The binder covered a patch of loops on ACR from Syntrophorhabdus, a surface where valine, leucine and proline side chains lay beside a serine, an asparagine and accessible backbone groups.

Target sequence: MVGKGTAQKRLAVMLLWMLALSTFLHLPDCHAGTIVFYDTKGLERCKFVTELAVTESQHARGLMHRVSLRDDTGMLFIFNNEELRHFWMRNTLIPLDLVFIDSQRIVVSVHCDARPLDESAITSRFPARYVLEINAGLVSKCGIGSGMRVRFDNLPQ

Starting sequence of the 63-residue minibinder: DEEARLRDRAQNIRQIIADLEAQLRQADPGDRRMRRKIRKLIRALKRILDETKAKLRRVQAQQ

The predicted pose of the binder on its target:
Amino acid sequence: MVGKGTAQKRLAVMLLWMLALSTFLHLPDCHAGTIVFYDTKGLERCKFVTELAVTESQHARGLMHRVSLRDDTGMLFIFNNEELRHFWMRNTLIPLDLVFIDSQRIVVSVHCDARPLDESAITSRFPARYVLEINAGLVSKCGIGSGMRVRFDNLPQ
Amino acid sequence: DEEARLRDRAQNIRQIIADLEAQLRQADPGDRRMRRKIRKLIRALKRILDETKAKLRRVQAQQ
Repeated sequence: MVGKGTAQKRLAVMLLWMLALSTFLHLPDCHAGTIVFYDTKGLERCKFVTELAVTESQHARGLMHRVSLRDDTGMLFIFNNEELRHFWMRNTLIPLDLVFIDSQRIVVSVHCDARPLDESAITSRFPARYVLEINAGLVSKCGIGSGMRVRFDNLPQ
Repeated sequence: DEEARLRDRAQNIRQIIADLEAQLRQADPGDRRMRRKIRKLIRALKRILDETKAKLRRVQAQQ
């Protein structure tokens, strides 16, 4: 009687346990990334929890229509290639700082105090693969500038 | 065309203000932090709208 546990039955039980373990340890689908900035001496300056924009539609939307953004959060735009980036503040209601980061995870330029609803182009000045948007003033507060090293945690591969 | 662009900008800002005013009317009266943020944002947008309208009038006067 006990030997009726076929390979299918044991696989089904293992799959149920793996699903239960997965749901028990599962983080929400709106996965937050983390970005950390280091000065040229290697000291940590600032850390942000980021929403990720990875698709073209997410890139186009960005932080449009947001009424607020926490100072310890931001949006990290992830592109498939390293190119000159052109951003704008169309439909963007909160003032932002933009940080442009190359494929080697080095800050290449910043744009401070992007004005709400300003449709003028903001350029990276240098090719960038990643762009961080955070509340205006935080680049200055954190001392973020060209040449700083950046680490990403929990990014999708 | 600069004049058309400024007209469209002003119209878009008016729509955003109207949407925020609607959100404020529907917001929980007890959520004072969110209501304050929305009111502050509406004030800032009205200033941007006034600046846009002033620029539009200058462009119209040059024609």

Two binder helices met this patch. On the first, Arg9 hydrogen-bonded to the backbone of target Leu117 and Asn12 to target Asn91, while Ile13 and Ile16 rested against target Leu117 and Leu93, respectively. On the second, Met34 met target Val67, Lys37 met target Ser68, Leu41 spanned target Val67 and Leu93, and Leu45 lay against target Leu117.

All structures and outcomes described here were computed, and none was confirmed by experiment. Each round mutated the working design, meaning the best binder so far, and was judged against it.

## Round 1: position 20

Mutating leucine 20 to glutamate was predicted to diminish binding. Binder Leu20, on the first helix, had grazed target Val67 and Leu93, and the variant could not be placed reliably on the target. A carboxylate was probably costly beside those nonpolar side chains, which cannot replace the water around a charge. The starting design was kept.

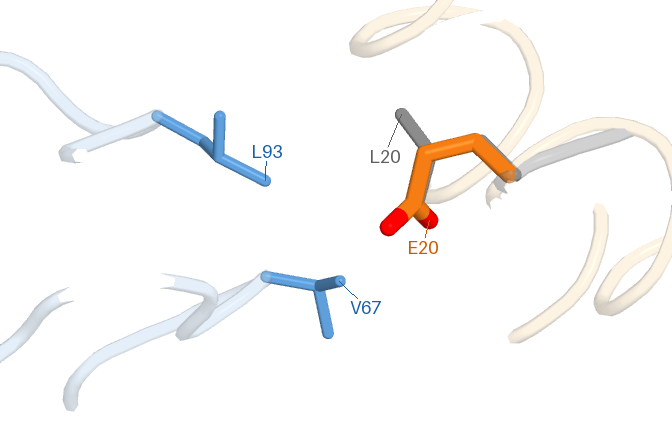
Leucine 20 (gray) to glutamate (orange), with the variant laid onto the earlier pose beside target Val67 and Leu93 (blue). In every panel, a dashed line is a polar contact in that particular model; the text goes by what most predictions agree on, which may be fewer bonds.

## Round 2: position 48

Changing isoleucine 48 to asparagine left predicted binding about the same. On the second helix, binder Ile48 had only brushed target Pro116, whereas Asn48 lay against target Leu117. Elsewhere, binder Asp8 gained a salt bridge to target Arg90 and binder Ile16 reached target His65 and Asn91, but binder Asn12 lost its hydrogen bond to target Asn91. These shifts may have offset one another, and the mutation was not retained.

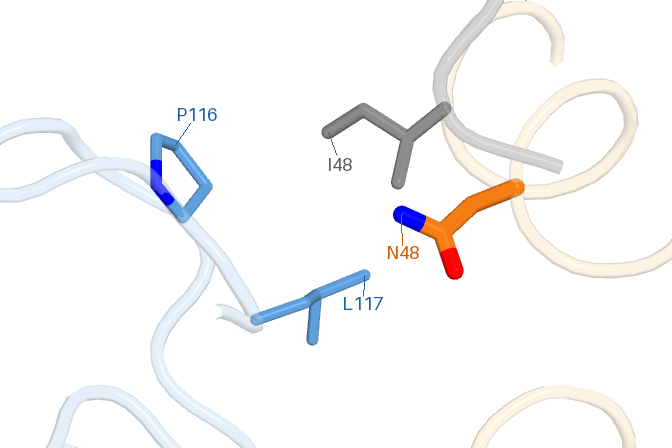
Isoleucine 48 to asparagine, with target Pro116 and Leu117.

## Round 3: positions 9 and 41

Arginine 9 to serine together with leucine 41 to isoleucine made little difference to the ranking. Binder Ser9 lacked the arginine's hydrogen bond to the backbone of target Leu117, and binder Ile41 held target Val67 but let go of Leu93. The contacts did not explain why these losses were tolerated. Neither mutation was carried forward.

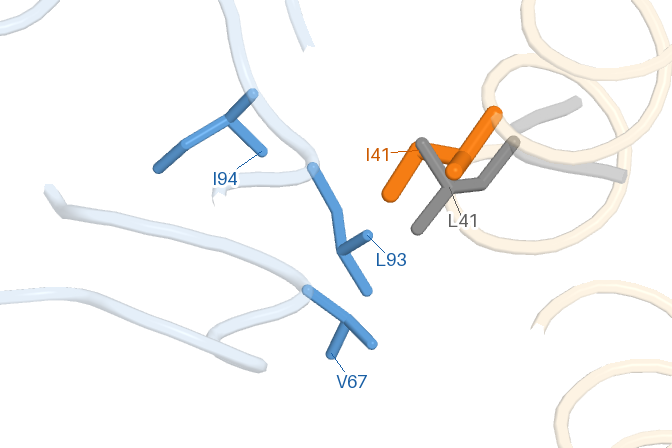
Leucine 41 to isoleucine, with target Val67, Leu93 and Ile94.

## Round 4: position 48

Isoleucine 48 to tryptophan gave a poorer predicted binder. The isoleucine had made marginal contact with target Pro116, and no dependable binding arrangement emerged for the variant. Since the smaller, polar asparagine had been tolerated here, the bulk of the indole ring was a plausible cause. Binder Ile48 stayed.

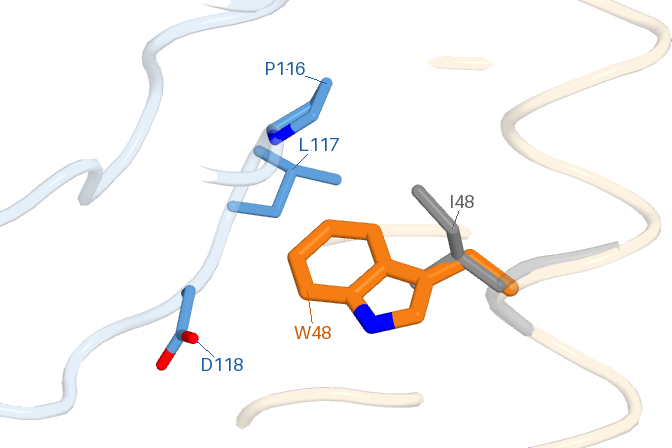
Isoleucine 48 to tryptophan, overlaid on the earlier pose with target Pro116, Leu117 and Asp118.

## Round 5: positions 9 and 38

With arginine 9 to lysine and isoleucine 38 to leucine, the design was predicted to bind better. Binder Lys9 only skimmed target Leu117, whose backbone the arginine had hydrogen-bonded. On the second helix, however, binder Leu38 settled against target Val67, where Ile38 had made no lasting contact. Leucine branches farther from the backbone than isoleucine and suits helices better, so it may have reached the valine more easily, although neither mutation was tested alone. Both entered the working design.

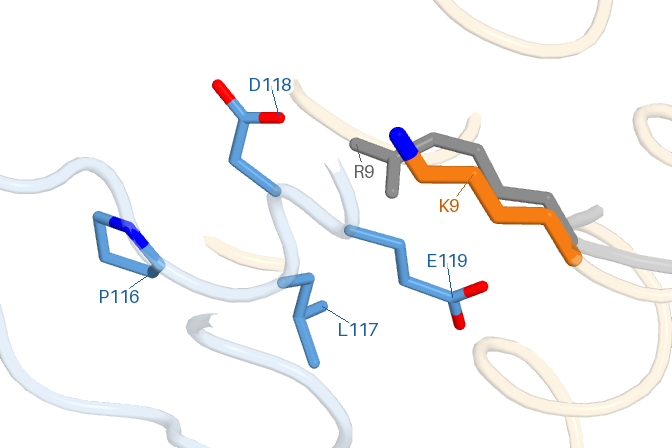
Arginine 9 to lysine, with target Pro116, Leu117, Asp118 and Glu119.

## Round 6: positions 23, 37 and 48

The combination of glutamine 23 to glutamate, lysine 37 to asparagine and isoleucine 48 to valine ranked far lower. In the working design, binder Gln23 and Lys37 lightly touched target Val67 and Ser68, respectively, and binder Ile48 now leaned on target Leu117. The variant's placement was uncertain. A new charge near a valine or the shortening of two contacting side chains could have been responsible, and all three mutations were dropped.

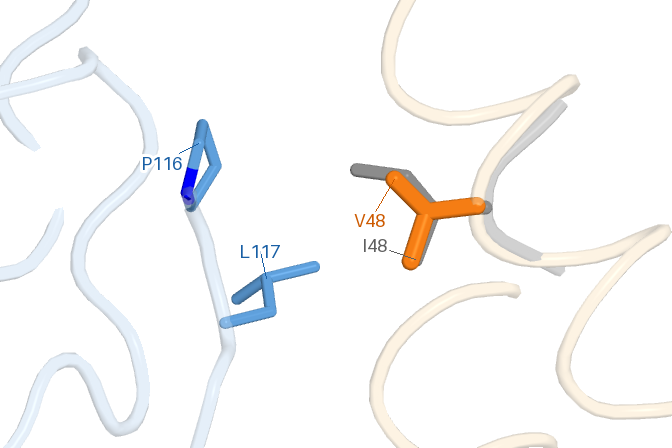
Isoleucine 48 to valine, with target Pro116 and Leu117.

## Round 7: positions 41, 42 and 44

Leucine 41 to valine, isoleucine 42 to arginine and alanine 44 to arginine were together predicted to boost binding. All lay on the second helix. Binder Val41 preserved the contacts with target Val67 and Leu93, and position 42 had no steady partner before or after. Unlike the alanine, binder Arg44 engaged the target, hydrogen-bonding to the backbone of Leu93 and lying against Pro116.

Loops often leave backbone carbonyls unpaired, and arginine can reach them while its long side chain covers nearby nonpolar surface. That offered a plausible explanation, though the round did not isolate it. All three mutations were adopted.

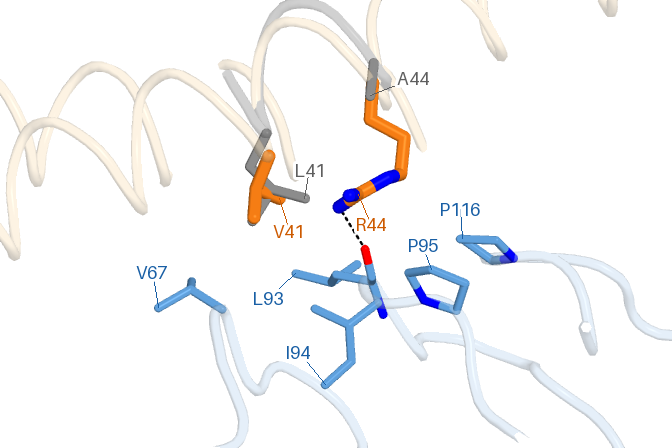
Leucine 41 to valine and alanine 44 to arginine, with target Val67, Leu93, Ile94, Pro95 and Pro116.

## Round 8: positions 20, 37 and 44

A variant carrying leucine 20 to histidine, lysine 37 to valine and arginine 44 to lysine was predicted to bind far worse. Binder Leu20 had bordered target Val67, binder Lys37 had rested on target Ser68, and binder Arg44 had linked target Leu93 and Pro116. No trustworthy complex was obtained. Lysine keeps arginine's charge but lacks its flat, hydrogen-bonding guanidinium group, which may have mattered, as may the more polar histidine or the shorter valine. The variant was discarded.

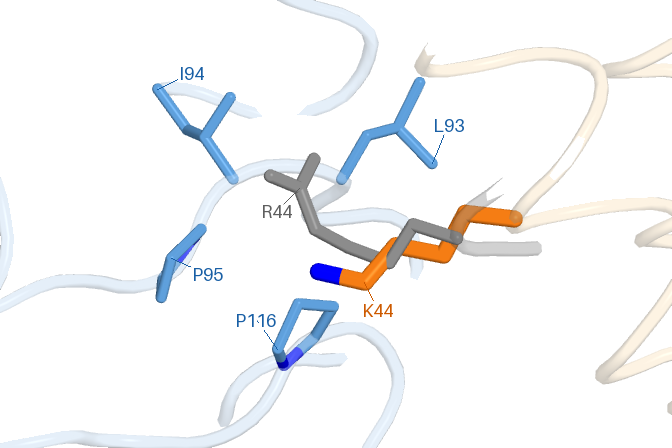
Arginine 44 to lysine, with target Leu93, Ile94, Pro95 and Pro116.

## Round 9: positions 7 and 28

Predicted binding held about level after arginine 7 to lysine and aspartate 28 to glutamate. Binder position 7, on the first helix, and position 28, in a loop, had no consistent target contact in either form. Both mutations also conserved charge, which fitted the lack of effect. Neither was kept.

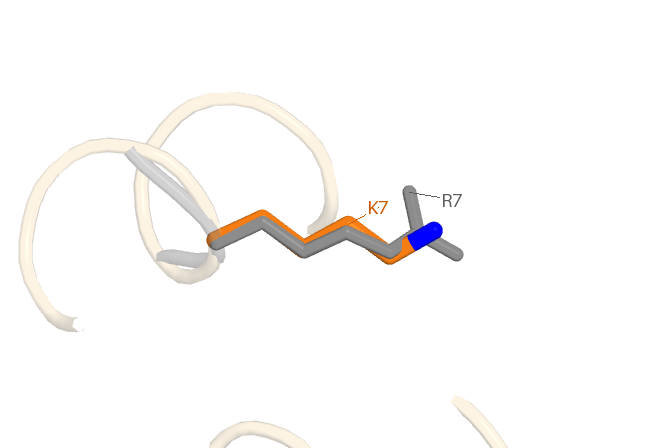
Arginine 7 to lysine, with the old binder laid onto the new pose and no target residue near enough to draw.

## Round 10: position 45

Leucine 45 to isoleucine produced a far better predicted binder. Both side chains reached from the second helix to target Leu93 and Leu117, so a change of partners could not account for the gain. The two are isomers, and isoleucine's branch near the backbone may simply have fitted the space between the target leucines more closely. Here the gain belonged to a single mutation, which joined the working design.

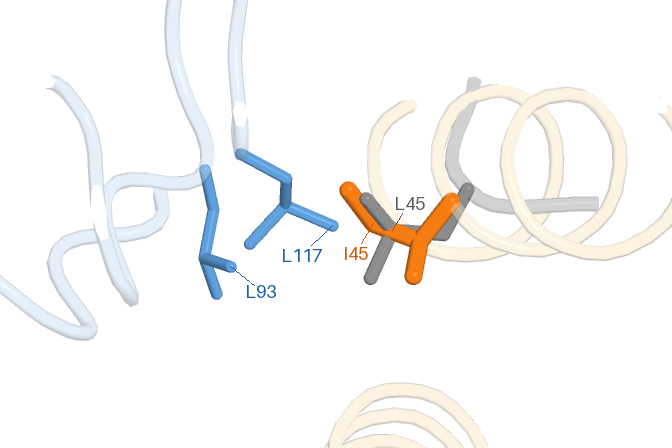
Leucine 45 to isoleucine, with target Leu93 and Leu117.

## Round 11: position 19

Aspartate 19 to asparagine ranked about even with the working design. Neither side chain at this first-helix position engaged the target steadily, suggesting that its negative charge mattered little to the interface. Binder Asp19 remained.

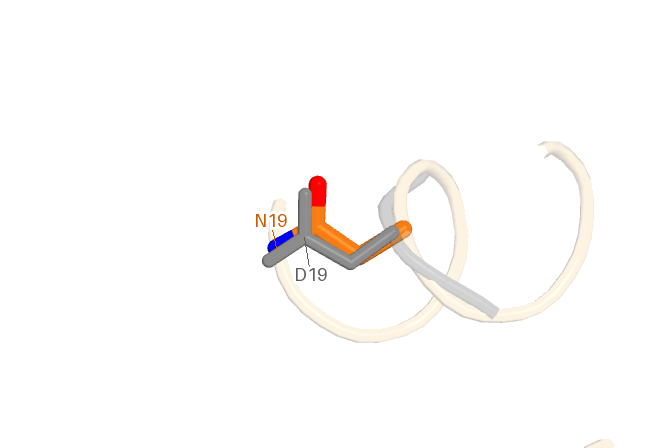
Aspartate 19 to asparagine, with no target residue close enough to show.

## Round 12: positions 38 and 41

Pairing leucine 38 to isoleucine with valine 41 to alanine was predicted to diminish binding. Binder Ile38 kept only a slight touch on target Val67, and binder Ala41 retained target Val67 but lost Leu93. New contacts from binder Ile16 to target Leu117 and from binder Arg44 to target Pro95 apparently did not compensate. Thinner nonpolar coverage of the target was the likely cost, and the pair was rejected.

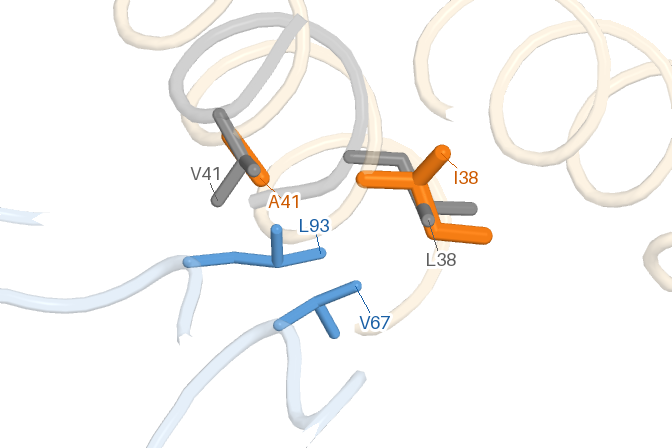
Valine 41 to alanine and leucine 38 to isoleucine, with target Val67 and Leu93.

## Round 13: positions 16, 41 and 48

Isoleucine 16 to lysine, valine 41 to proline and isoleucine 48 to leucine yielded a far poorer predicted binder. Binder Ile16 and Val41 had shared target Leu93, with the latter also on target Val67, and binder Ile48 had covered target Pro116 and Leu117. The variant found no convincing position on the target. Lysine brought a charge to a nonpolar contact, and proline breaks helical hydrogen bonding, so either could have done harm, whatever the milder leucine contributed. None was retained.

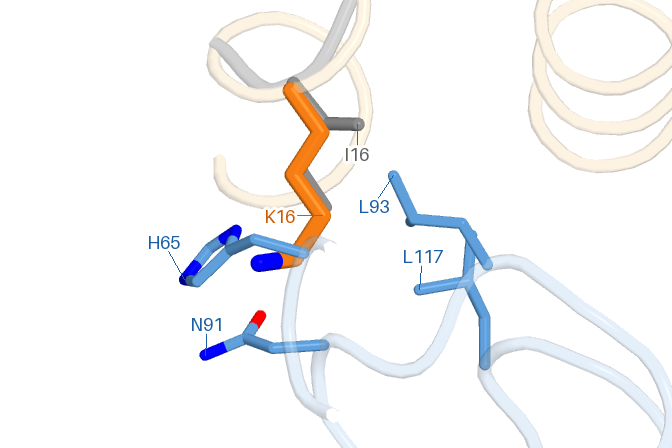
Isoleucine 16 to lysine, superimposed on the earlier pose with target His65, Asn91, Leu93 and Leu117.

## Round 14: positions 10 and 41

After alanine 10 to isoleucine and valine 41 to leucine, the design ranked far lower. Binder position 10 had no stable target contact either way, and binder Leu41 met target Val67 and Leu93 just as valine had, so the contacts left the drop unexplained. Leucine had served at position 41 in earlier working designs but may have been crowded by its newer neighbours; alternatively, binder Ile10 may have disturbed the helices. Both mutations were set aside.

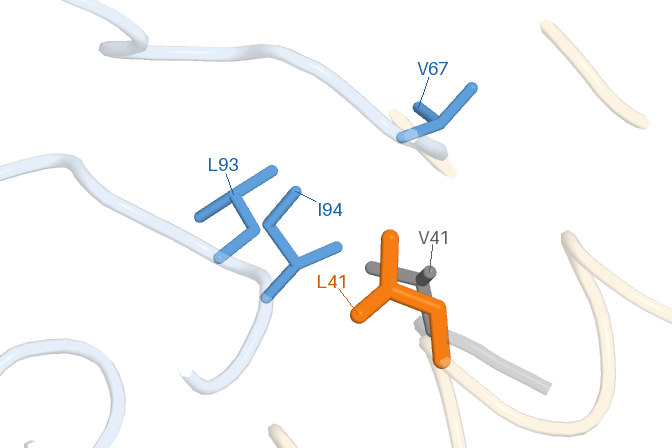
Valine 41 to leucine, with target Val67, Leu93 and Ile94.

## Round 15: position 1

Aspartate 1 to serine had essentially no effect on predicted binding. This residue sat in the loop at the binder's amino terminus, where neither side chain held on to the target. The working design was unchanged.

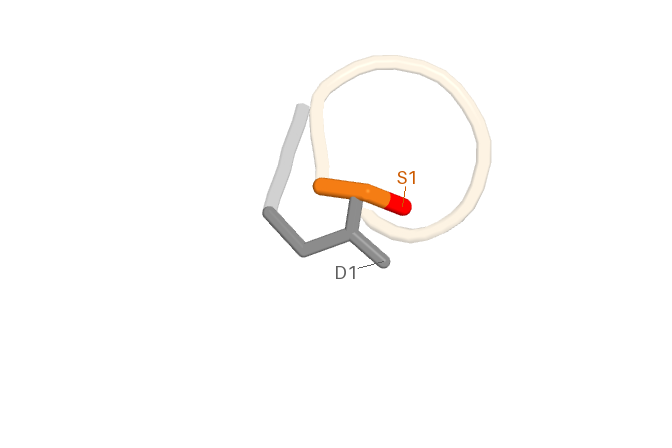
Aspartate 1 to serine, with no target residue within drawing range.

## Round 16: positions 16 and 37

With isoleucine 16 to tyrosine and lysine 37 to threonine, the variant was predicted to bind much worse. Binder Ile16 had sat against target Leu93 and binder Lys37 against target Ser68, but the new complex could not be modelled with confidence. Tyrosine may have been too large for its site, or threonine too short to replace lysine. Neither mutation was adopted.

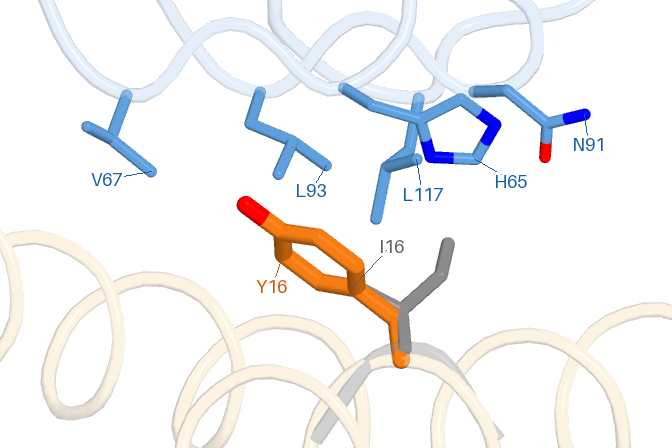
Isoleucine 16 to tyrosine, placed on the earlier pose with target His65, Val67, Asn91, Leu93 and Leu117.

## The final design

The best design was the one from round 10, which ranked far higher than the start and had a confidently predicted interface. Its mutated residues were Lys9, Leu38, Val41, Arg42, Arg44 and Ile45.

Final sequence: DEEARLRDKAQNIRQIIADLEAQLRQADPGDRRMRRKLRKVRRRIKRILDETKAKLRRVQAQQ

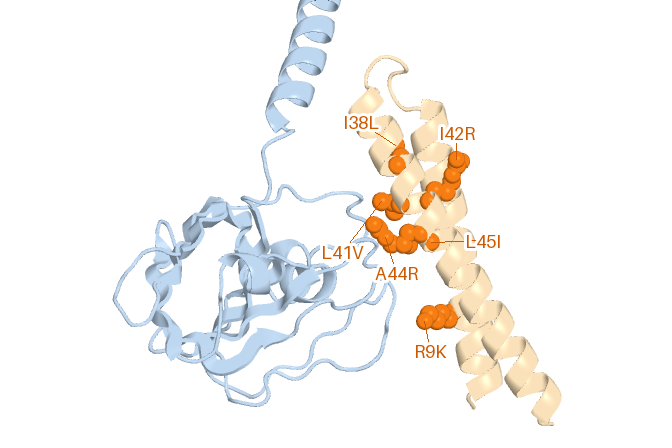
The final complex, with the target pale blue, the binder pale orange and side chains that differ from the start as orange spheres.

The predictions favored a binder that covered the target's nonpolar loop residues with aliphatic side chains. On the second helix, this meant Leu38 on target Val67, Val41 across target Val67 and Leu93, Ile45 across target Leu93 and Leu117, and Ile48 on target Pro116 and Leu117. From the first helix, Ile13 and Ile16 added cover for target Leu117 and Leu93. Isoleucine over leucine at position 45 was the clearest preference, while those at positions 38 and 41 rested on combined mutations.

Around this core, the favored design used long basic side chains to reach the target backbone. Binder Arg44 hydrogen-bonded to target Leu93, and binder Lys9 did so to target Leu117 in the final model, though that bond was not present throughout. Binder Asn12 paired with target Asn91, and binder Lys37 lay against target Ser68.

The predictions disfavored glutamate at binder position 20 and tryptophan at 48, each tested alone. With less certainty, they also argued against charged or aromatic residues at 16, alanine, proline or a return to leucine at 41, and replacing Lys37 or Arg44. Mild changes at binder positions 1, 7, 19 and 28, which lacked steady target contacts, offered no predicted benefit.